# Designing a nanobody against a RelE/ParE family toxin

Our target is a type II toxin-antitoxin system RelE/ParE family toxin from Verrucomicrobiota.

Target sequence, possibly a single domain: MAKKLVISEEAESDLEDIWDYIAMDSPLKADRFIDQLFRKCLDLSELDGVGRQRNELYQGLLSLPHKKFVIFFTREKSKVNIVRILRGSRDLDPLFEDG

Starting nanobody, numbered sequentially along the chain: QVQLQESGGGLVQPGGSLRLSCAASGSIDSIFKMGWYRQVPGKERELVATIGSTGRIYFADSARGRFTISRGNAKNTVYLQMNNLKPEDTAVYYCWSLELEDPVVHTWGQGTQVTVSS

Modelled complex:
């Protein structure tokens, strides 16, 4: 049975930033890219065992790349939590230092 | 489904102001962004402003500095305050929402006419 997909407030804000950035060039391209990212997030809730372990950032964190972005998430028994969606070139250490 | 209802359009002189309202109803929990597009007859709709579910705001260049967008107390209403209006702002203004579904869904209001003329 597919797990429940939960998108954190921080990840939702990341999605808003991504849409806004792409929409400067084309709102249509922004819509298509958000659709691709959201579809990827839904795929994570349907598949077990997918994702690279990122325990060096904090314990239990997983990642999956998509284009220039990386989806950071955790997987629990009944749900997948999307924690952040960030450009792959960003300095990640300050974003996860508490954990 | 989401339904959107606009109000507040009308006729105004150059330099005047109007405030547009958009009320969303239905399955509003999936709304990721709301905002406004406008359309001059014979042309494609163009983005004016957006506001995200977390409060992030975007303006097209034509609106920046003259328009503001805000969300009402009850999360499901969005306002566009238009100041210093010019004849080139004359258009039908559409409320718009983007809903995170599989696939992503756009919802449009019926439109409200804004006419700026002396």
């Amino acid at each position: 049975m597919a797990k429940k997909l939960v998108i954190s407030e921080e990840a939702e804000s990341d999605l808003e930033d991504i849409w806004d950035y792409i929409a400067m060039d084309s709102p249509l391209k922004a819509d298509r890219f958000i659709d691709q990212l959201f579809r990827k997030c839904l795929d994570l809730s349907e598949l077990d065992g997918v994702g690279r372990q990122r325990n060096e950032l904090y314990q239990g964190l997983l990642s999956l790349p998509h284009k220039k972005f990386v989806i950071f998430f955790t997987r629990e028994k009944s749900k997948v939590n999307i924690v952040r969606i960030l450009r792959g070139s960003r300095d990640l250490d300050p974003l996860f230092e508490d954990g | 489904q989401v339904q959107l209802q606009e109000s507040g359009g009308g006729l105004v002189q150059p330099g005047g102001s109007l405030r547009l309202s958009c009320a969303a109803s239905g399955s509003i929990d999936s709304i990721f962004k709301m905002g406004w597009y406008r359309q001059v007859p014979g042309k494609e709709r163009e983005l004016v402003a957006t506001i995200g579910s977390t409060g992030r705001i975007y303006f097209a260049d034509s609106a920046r500095g003259r328009f503001t967008i805000s969300r009402g107390n009850a999360k499901n209403t969005v306002y566009l305050q238009m100041n210093n209006l010019k004849p080139e702002d004359t258009a039908v203004y559409y409320c718009w929402s983007l809903e995170l579904e599989d696939p992503v869904v756009h919802t449009w209001g019926q439109g409200t006419q804004v006419t700026v003329s002396s």

Nothing here is measured in a lab: the structures are predicted, and each outcome is a computed judgment of the interface.

## 1. Positions 50 and 58

We begin in the nanobody's CDR2 loop, with serine in place of Thr50 and aspartate in place of Tyr58. Computed binding goes down. Thr50 rests against the target's Trp19, a contact the smaller serine loses. Tyr58 only grazes the target, whereas aspartate brings a negative charge near the target's Asp20, probably causing repulsion. The starting design remains our baseline.

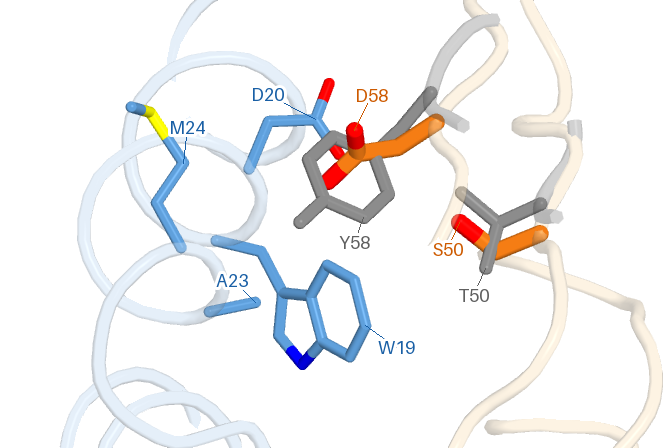
Ser50 and Asp58 near Trp19, Asp20, Ala23 and Met24, with old side chains gray, new ones orange and target residues blue. These views use one predicted model apiece and draw its polar contacts as dashes; some don't hold up in repeat predictions, and the text doesn't count them.

## 2. Positions 32 and 56

Now take aspartate in place of Phe32, in CDR1, and glycine in place of Arg56, in CDR2. This design ranks far lower, with no reliable binding pose. In the baseline, Phe32 lies against the target's Glu12, Leu15 and Glu16, and Arg56 forms salt bridges to its Asp17 and Asp20. Trading a ring for an acid beside two glutamates is plausibly costly, as is losing the bridges.

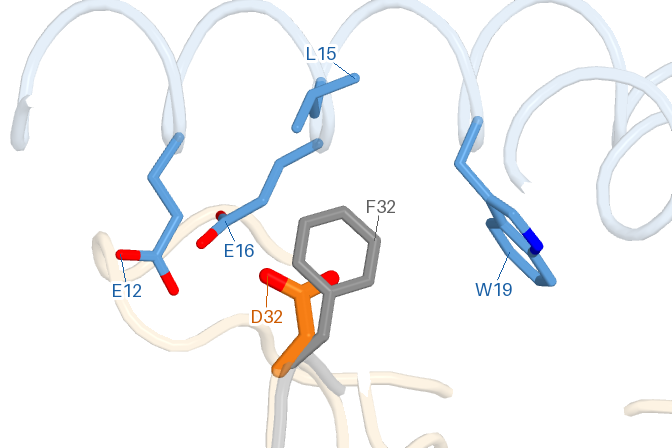
Asp32 overlaid on the baseline pose, beside target Glu12, Leu15, Glu16 and Trp19.

## 3. Positions 52 and 54

With lysine in place of Gly52 and valine in place of Thr54, both in CDR2, the design underperforms in silico. Its placement is uncertain, so we reason from the baseline. Thr54 hydrogen-bonds to the target's Glu16, which valine's side chain cannot do, and lysine may crowd the spot where glycine skims that glutamate.

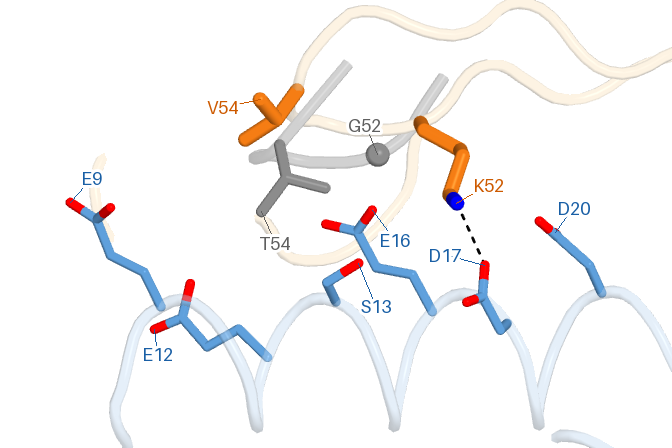
Lys52 and Val54 near target Glu12, Ser13 and Glu16.

## 4. Positions 53, 55 and 102

Next come threonine in place of Ser53, tyrosine in place of Gly55 and, in CDR3, serine in place of Asp102. The design comes out behind in the prediction. Thr53 keeps the hydrogen bonds to the target's Glu16 but loses the one to Glu12, and Tyr55 finds no lasting partner. Ser102 touches the target's Phe38 but gives up a salt bridge to Arg39. The lost polar contacts may explain the drop.

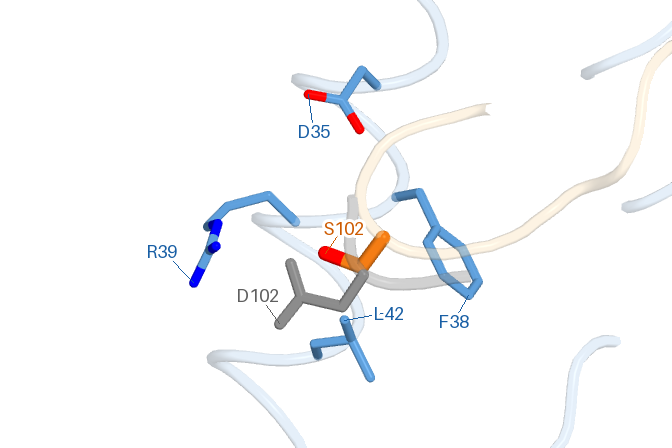
Ser102 with target Asp35, Phe38, Arg39 and Leu42.

## 5. Positions 32 and 102

Tyrosine in place of Phe32, together with histidine in place of Asp102, is predicted to be very damaging. No dependable pose emerges. Tyrosine adds just a hydroxyl, but burying it near the target's Leu15 could be costly, and histidine lacks the negative charge that pairs with the target's Arg39.

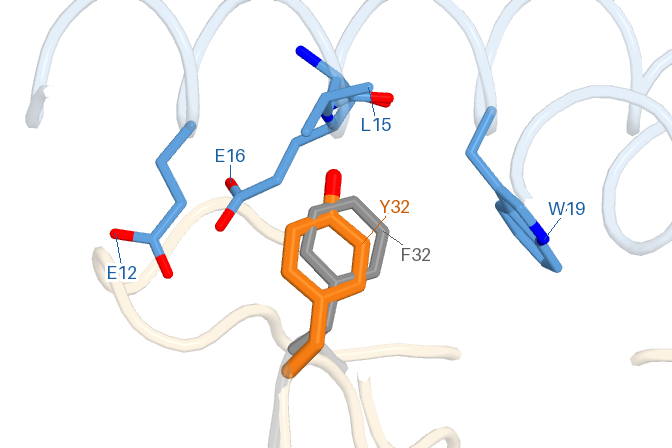
Tyr32 near target Glu12, Leu15, Glu16 and Trp19.

## 6. Positions 96, 103 and 104

In CDR3, we try glycine in place of Trp96, tyrosine in place of Pro103 and aspartate in place of Val104. The result ranks lower. Position 96 loses the target's Trp19, and Tyr103 only brushes its Arg39. Val104's packing and backbone hydrogen bond with the target's Asp35 vanish, perhaps because the two acids repel.

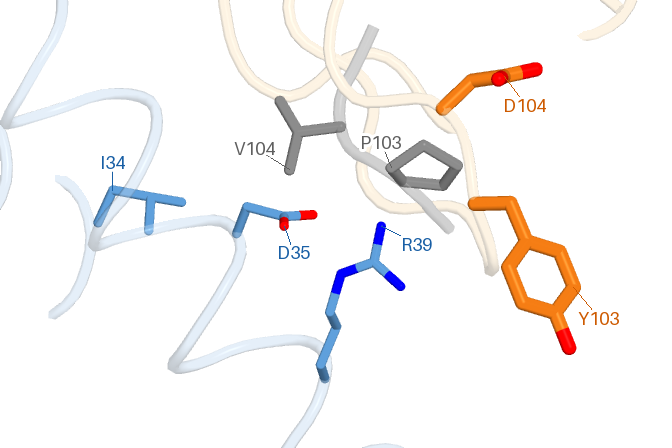
Tyr103 and Asp104 near target Ile34, Asp35 and Arg39.

## 7. Positions 33 and 54

Put serine in place of Lys33, in CDR1, and asparagine in place of Thr54, and computed binding goes down sharply. The pose becomes unreliable. Lys33 does two jobs, lying against the target's Trp19 and pairing with its Asp20, and serine seems too short for either. Asparagine may also disturb Thr54's bonds to the target's Glu16.

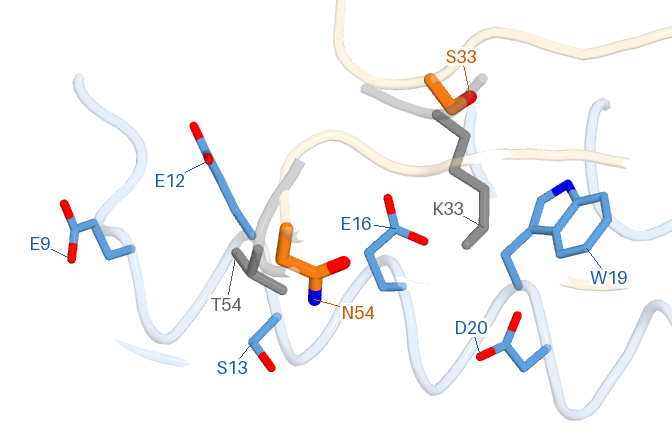
Ser33 and Asn54 near target Glu16, Trp19 and Asp20.

## 8. Positions 33 and 58

Here we have arginine in place of Lys33 and phenylalanine in place of Tyr58. This design outperforms the baseline in silico. Arginine keeps both the Trp19 contact and the Asp20 salt bridge. Where tyrosine hardly reached the target, Phe58 settles against Trp19, Ala23 and Pro27, a nonpolar patch suited to a plain ring. That packing may drive the gain, though neither mutation is tested alone. Both enter the baseline.

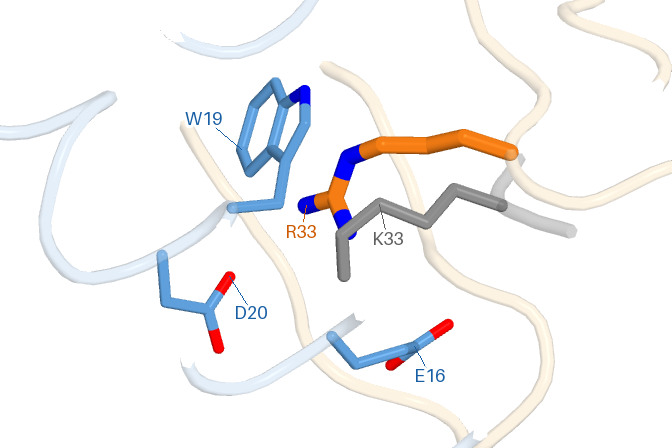
Arg33 with target Glu16, Trp19 and Asp20.

## 9. Positions 33 and 104

With glycine in place of Arg33 and threonine in place of Val104, the design falls far behind in the prediction. It has no trustworthy pose. Glycine removes the side chain serving the target's Trp19 and Asp20, while threonine puts a hydroxyl where valine meets the target's Asp35 and Phe38. Either could contribute.

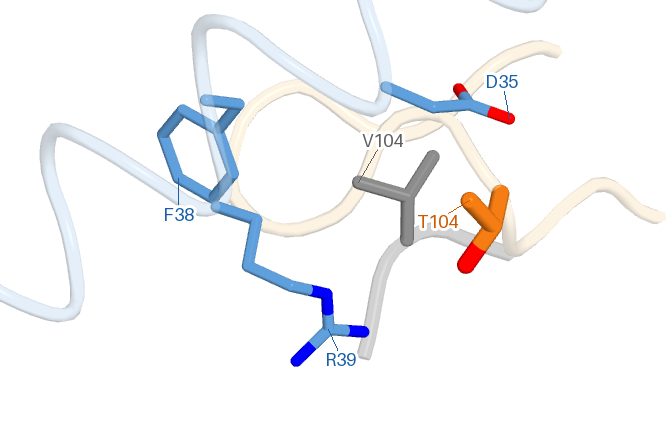
Thr104 overlaid on the baseline pose, near target Asp35, Phe38 and Arg39.

## 10. Positions 56, 101 and 102

Consider serine in place of Arg56 and, in CDR3, valine in place of Glu101 and tyrosine in place of Asp102. Computed binding goes down. Ser56 replaces salt bridges to the target's Asp17 and Asp20 with a hydrogen bond to Asp20. Val101 stays marginal, and Tyr102 keeps touching the target's Leu42 while removing a negative charge near its Glu46. These contacts don't settle which mutation hurts.

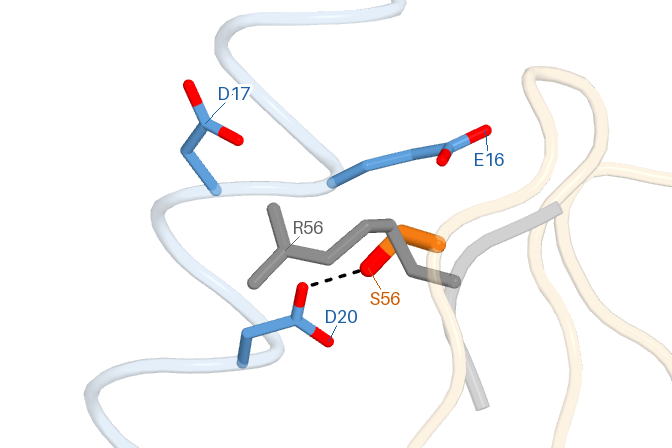
Ser56 with target Glu16, Asp17 and Asp20.

## 11. Positions 56 and 101

Serine in place of Arg56, this time with serine in place of Glu101, is predicted to be advantageous. Ser56 again hydrogen-bonds to the target's Asp20, so the salt bridges appear dispensable. Ser101, like the glutamate, only skims the target's Phe38 and Leu42, leaving the gain without a clear explanation. The previous design's trouble probably lies with Val101, Tyr102 or both. We carry both serines forward.

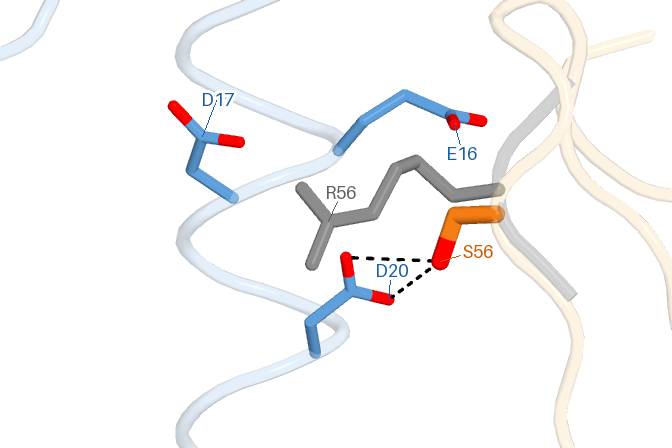
Ser56, from the design with Ser101, beside target Glu16, Asp17 and Asp20.

## 12. Positions 32 and 33

Back in CDR1, lysine in place of Phe32 and asparagine in place of Arg33 send computed binding steeply down. The model cannot place the nanobody with confidence. Baseline Phe32 contacts the target's Leu15, Glu16, Trp19 and Ile34, a largely greasy site that likely disfavors lysine. Asparagine cannot supply Arg33's salt bridge.

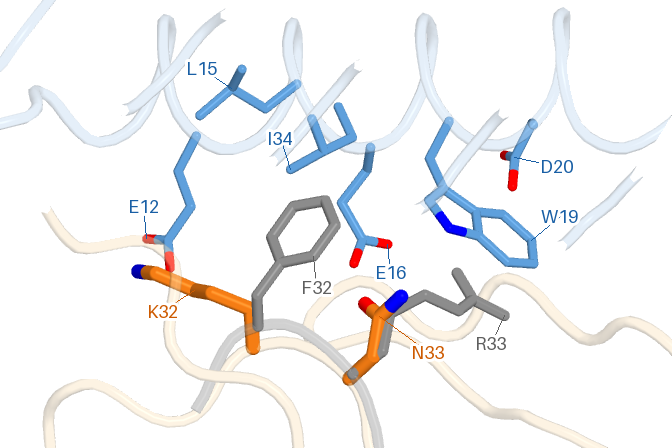
Lys32 and Asn33 overlaid on the baseline pose, near target Leu15, Trp19, Asp20 and Ile34.

## 13. Positions 33, 53 and 101

This design has histidine in place of Arg33, aspartate in place of Ser53 and arginine in place of Ser101. It ranks much lower, without a convincing pose. Histidine, shorter and mostly neutral, is probably a poor partner for the target's Asp20, and Asp53 would sit by its acidic Glu16. Position 101 has little contact to lose.

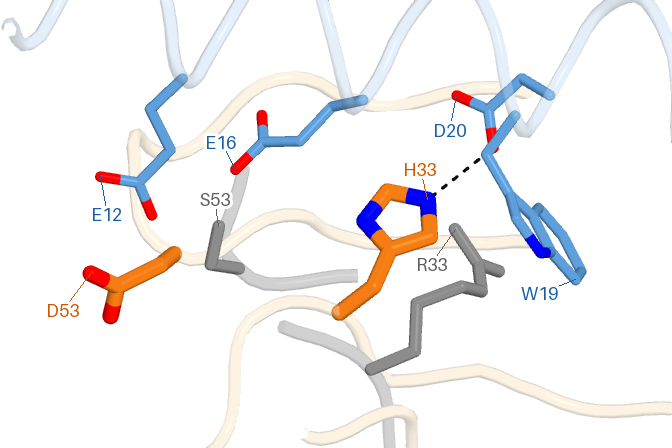
His33 and Asp53 near target Glu12, Glu16, Trp19 and Asp20.

## 14. Positions 53 and 56

What about arginine in place of Ser53 and leucine in place of Ser56? The pair underperforms badly in silico. Yet Arg53 keeps the backbone bond to the target's Glu16 and gains a salt bridge to Glu12. Leu56 lies against the target's Glu16 and Asp20, losing serine's hydrogen bond. Covering acids with a greasy side chain may cost more than the bridge returns.

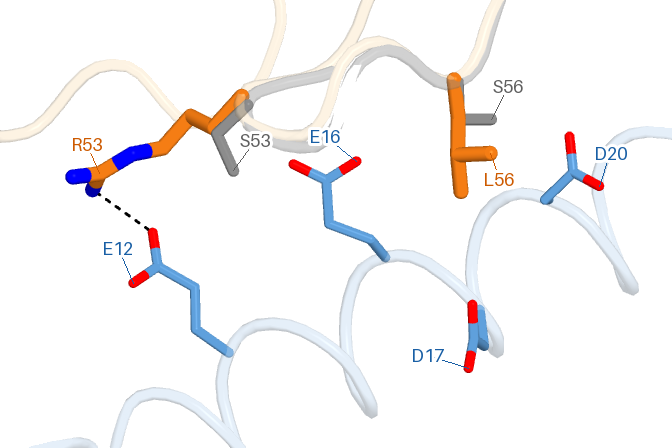
Arg53 and Leu56 with target Glu12, Glu16, Asp17 and Asp20.

## 15. Positions 100, 101 and 104

In CDR3, we put tryptophan in place of Leu100, isoleucine in place of Ser101 and histidine in place of Val104. The combination is predicted to be highly damaging. Trp100 reaches beyond the target's Phe38 to Ile7 and Leu15, but Ile101 makes no stable contact and His104 loses valine's hold on Asp35 and Phe38. The bulkier residues may unseat the loop.

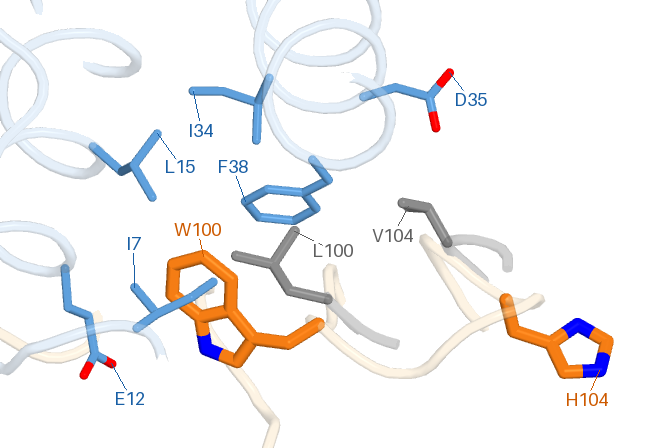
Trp100 and His104 near target Ile7, Leu15, Asp35 and Phe38.

## 16. Positions 30, 54 and 103

Now we try asparagine in place of Ser30, in CDR1, methionine in place of Thr54 and glycine in place of Pro103. The design comes out ahead in the prediction. Position 30 still has no steady partner. Met54 gives up threonine's side-chain hydrogen bond to the target's Glu16 but keeps the backbone one, and stretches across Glu9, Glu12 and Ser13. The nanobody's Ser56 gains bonds to Glu16, and Gly103 comes lightly against the target. Methionine's reach may help, though the credit cannot be divided. All three join the baseline.

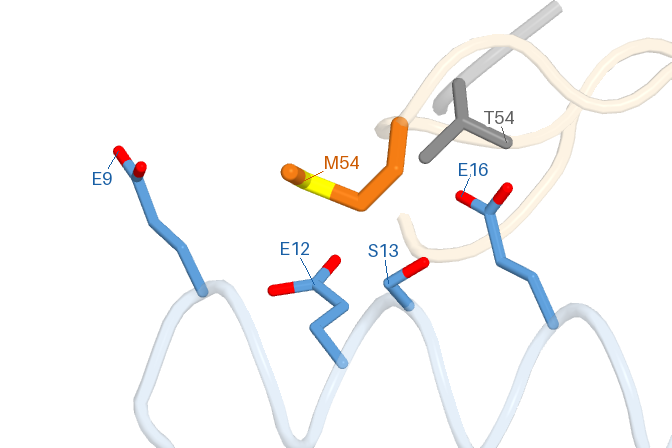
Met54 with target Glu9, Glu12, Ser13 and Glu16.

## 17. Positions 53, 98 and 100

With leucine in place of Ser53 and phenylalanine in place of both Leu98 and Leu100, in CDR3, the design ranks lower. Phe98 adds contact with the target's Ile34, and Phe100 with its Ile7, Leu15 and Ile34. However, Leu53 loses serine's side-chain hydrogen bonds to Glu12 and Glu16, and the nanobody's Val104 loses its backbone bond to Asp35. The extra packing apparently fails to compensate.

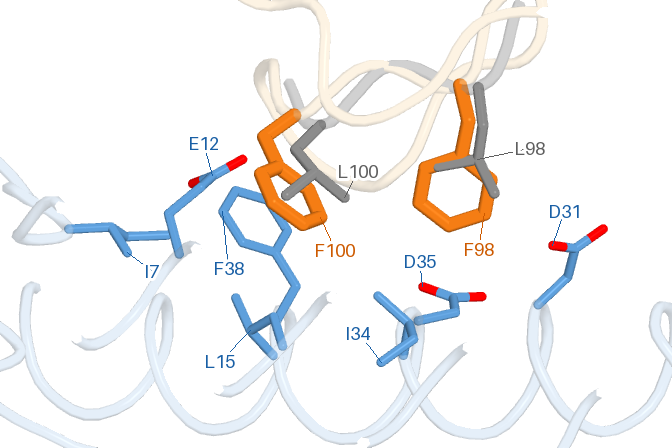
Phe98 and Phe100 near target Ile7, Leu15, Asp31, Ile34 and Phe38.

## 18. Positions 53, 55 and 100

Take tyrosine in place of Ser53, leucine in place of Gly55 and tyrosine in place of Leu100. Computed binding goes a long way down, and no credible pose remains. All three add bulk. The first two may crowd CDR2 around the target's Glu16, while Tyr100 brings a hydroxyl to the nonpolar contact with the target's Phe38.

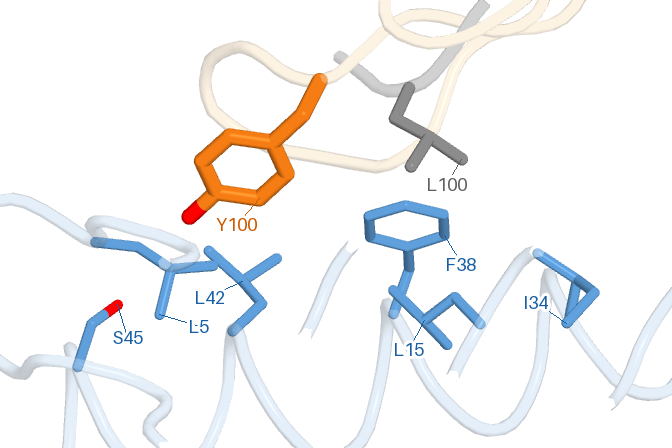
Tyr100 near target Leu15, Ile34, Phe38 and Leu42.

## 19. Positions 32, 53 and 98

Histidine in place of Phe32, aspartate in place of Ser53 and isoleucine in place of Leu98 leave the design far behind in the prediction. His32 retains the target's Leu15 and Glu16 but loses Glu12 and Trp19. Asp53 swaps serine's side-chain hydrogen bonds for likely repulsion from the target's Glu12, and Ile98 loosens the contact with its Asp31.

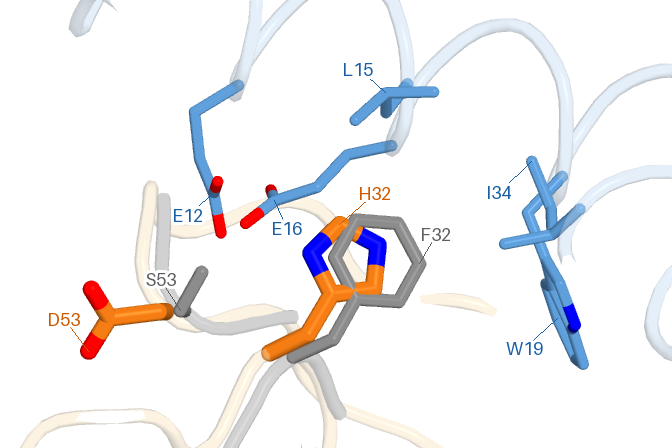
His32 and Asp53 with target Glu12, Leu15, Glu16 and Trp19.

## What the predictions favor

Design 16 is the best overall, ranking far higher than the start, with a confidently predicted interface. It carries Asn30, Arg33, Met54, Ser56, Phe58, Ser101 and Gly103.

Its sequence: QVQLQESGGGLVQPGGSLRLSCAASGSIDNIFRMGWYRQVPGKERELVATIGSMGSIFFADSARGRFTISRGNAKNTVYLQMNNLKPEDTAVYYCWSLELSDGVVHTWGQGTQVTVSS

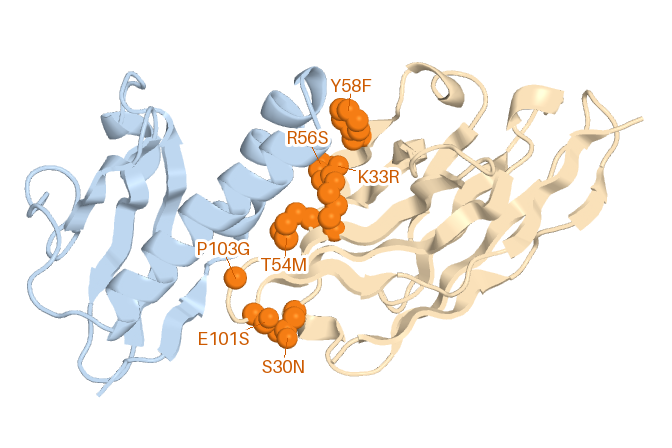
The final complex, with the target pale blue, the nanobody pale orange and side chains that differ from the start as orange spheres.

The target offers a helical surface that mixes acids with nonpolar patches. In CDR1, the predictions favor phenylalanine at 32, against the target's Leu15 and Trp19, and a long, positive side chain at 33, spanning Trp19 and Asp20.

In CDR2, they favor small hydrogen-bonding serines at 53 and 56, facing the target's Glu12, Glu16 and Asp20. Methionine at 54 lies along the helix, and phenylalanine at 58 covers Trp19, Ala23 and Met24.

In CDR3, they favor modest aliphatic side chains: Leu98 at the target's Asp31, Leu100 at Phe38, and Val104 at Ile34 and Asp35. The nanobody's His106 adds a hydrogen bond to Asp31.

Because mutations always come in groups, these preferences are inferences. The predictions suggest avoiding new acids beside the target's acids, polar replacements at 32 or 104, short side chains at 33, and extra bulk at 53 or 100, even when that bulk adds contacts.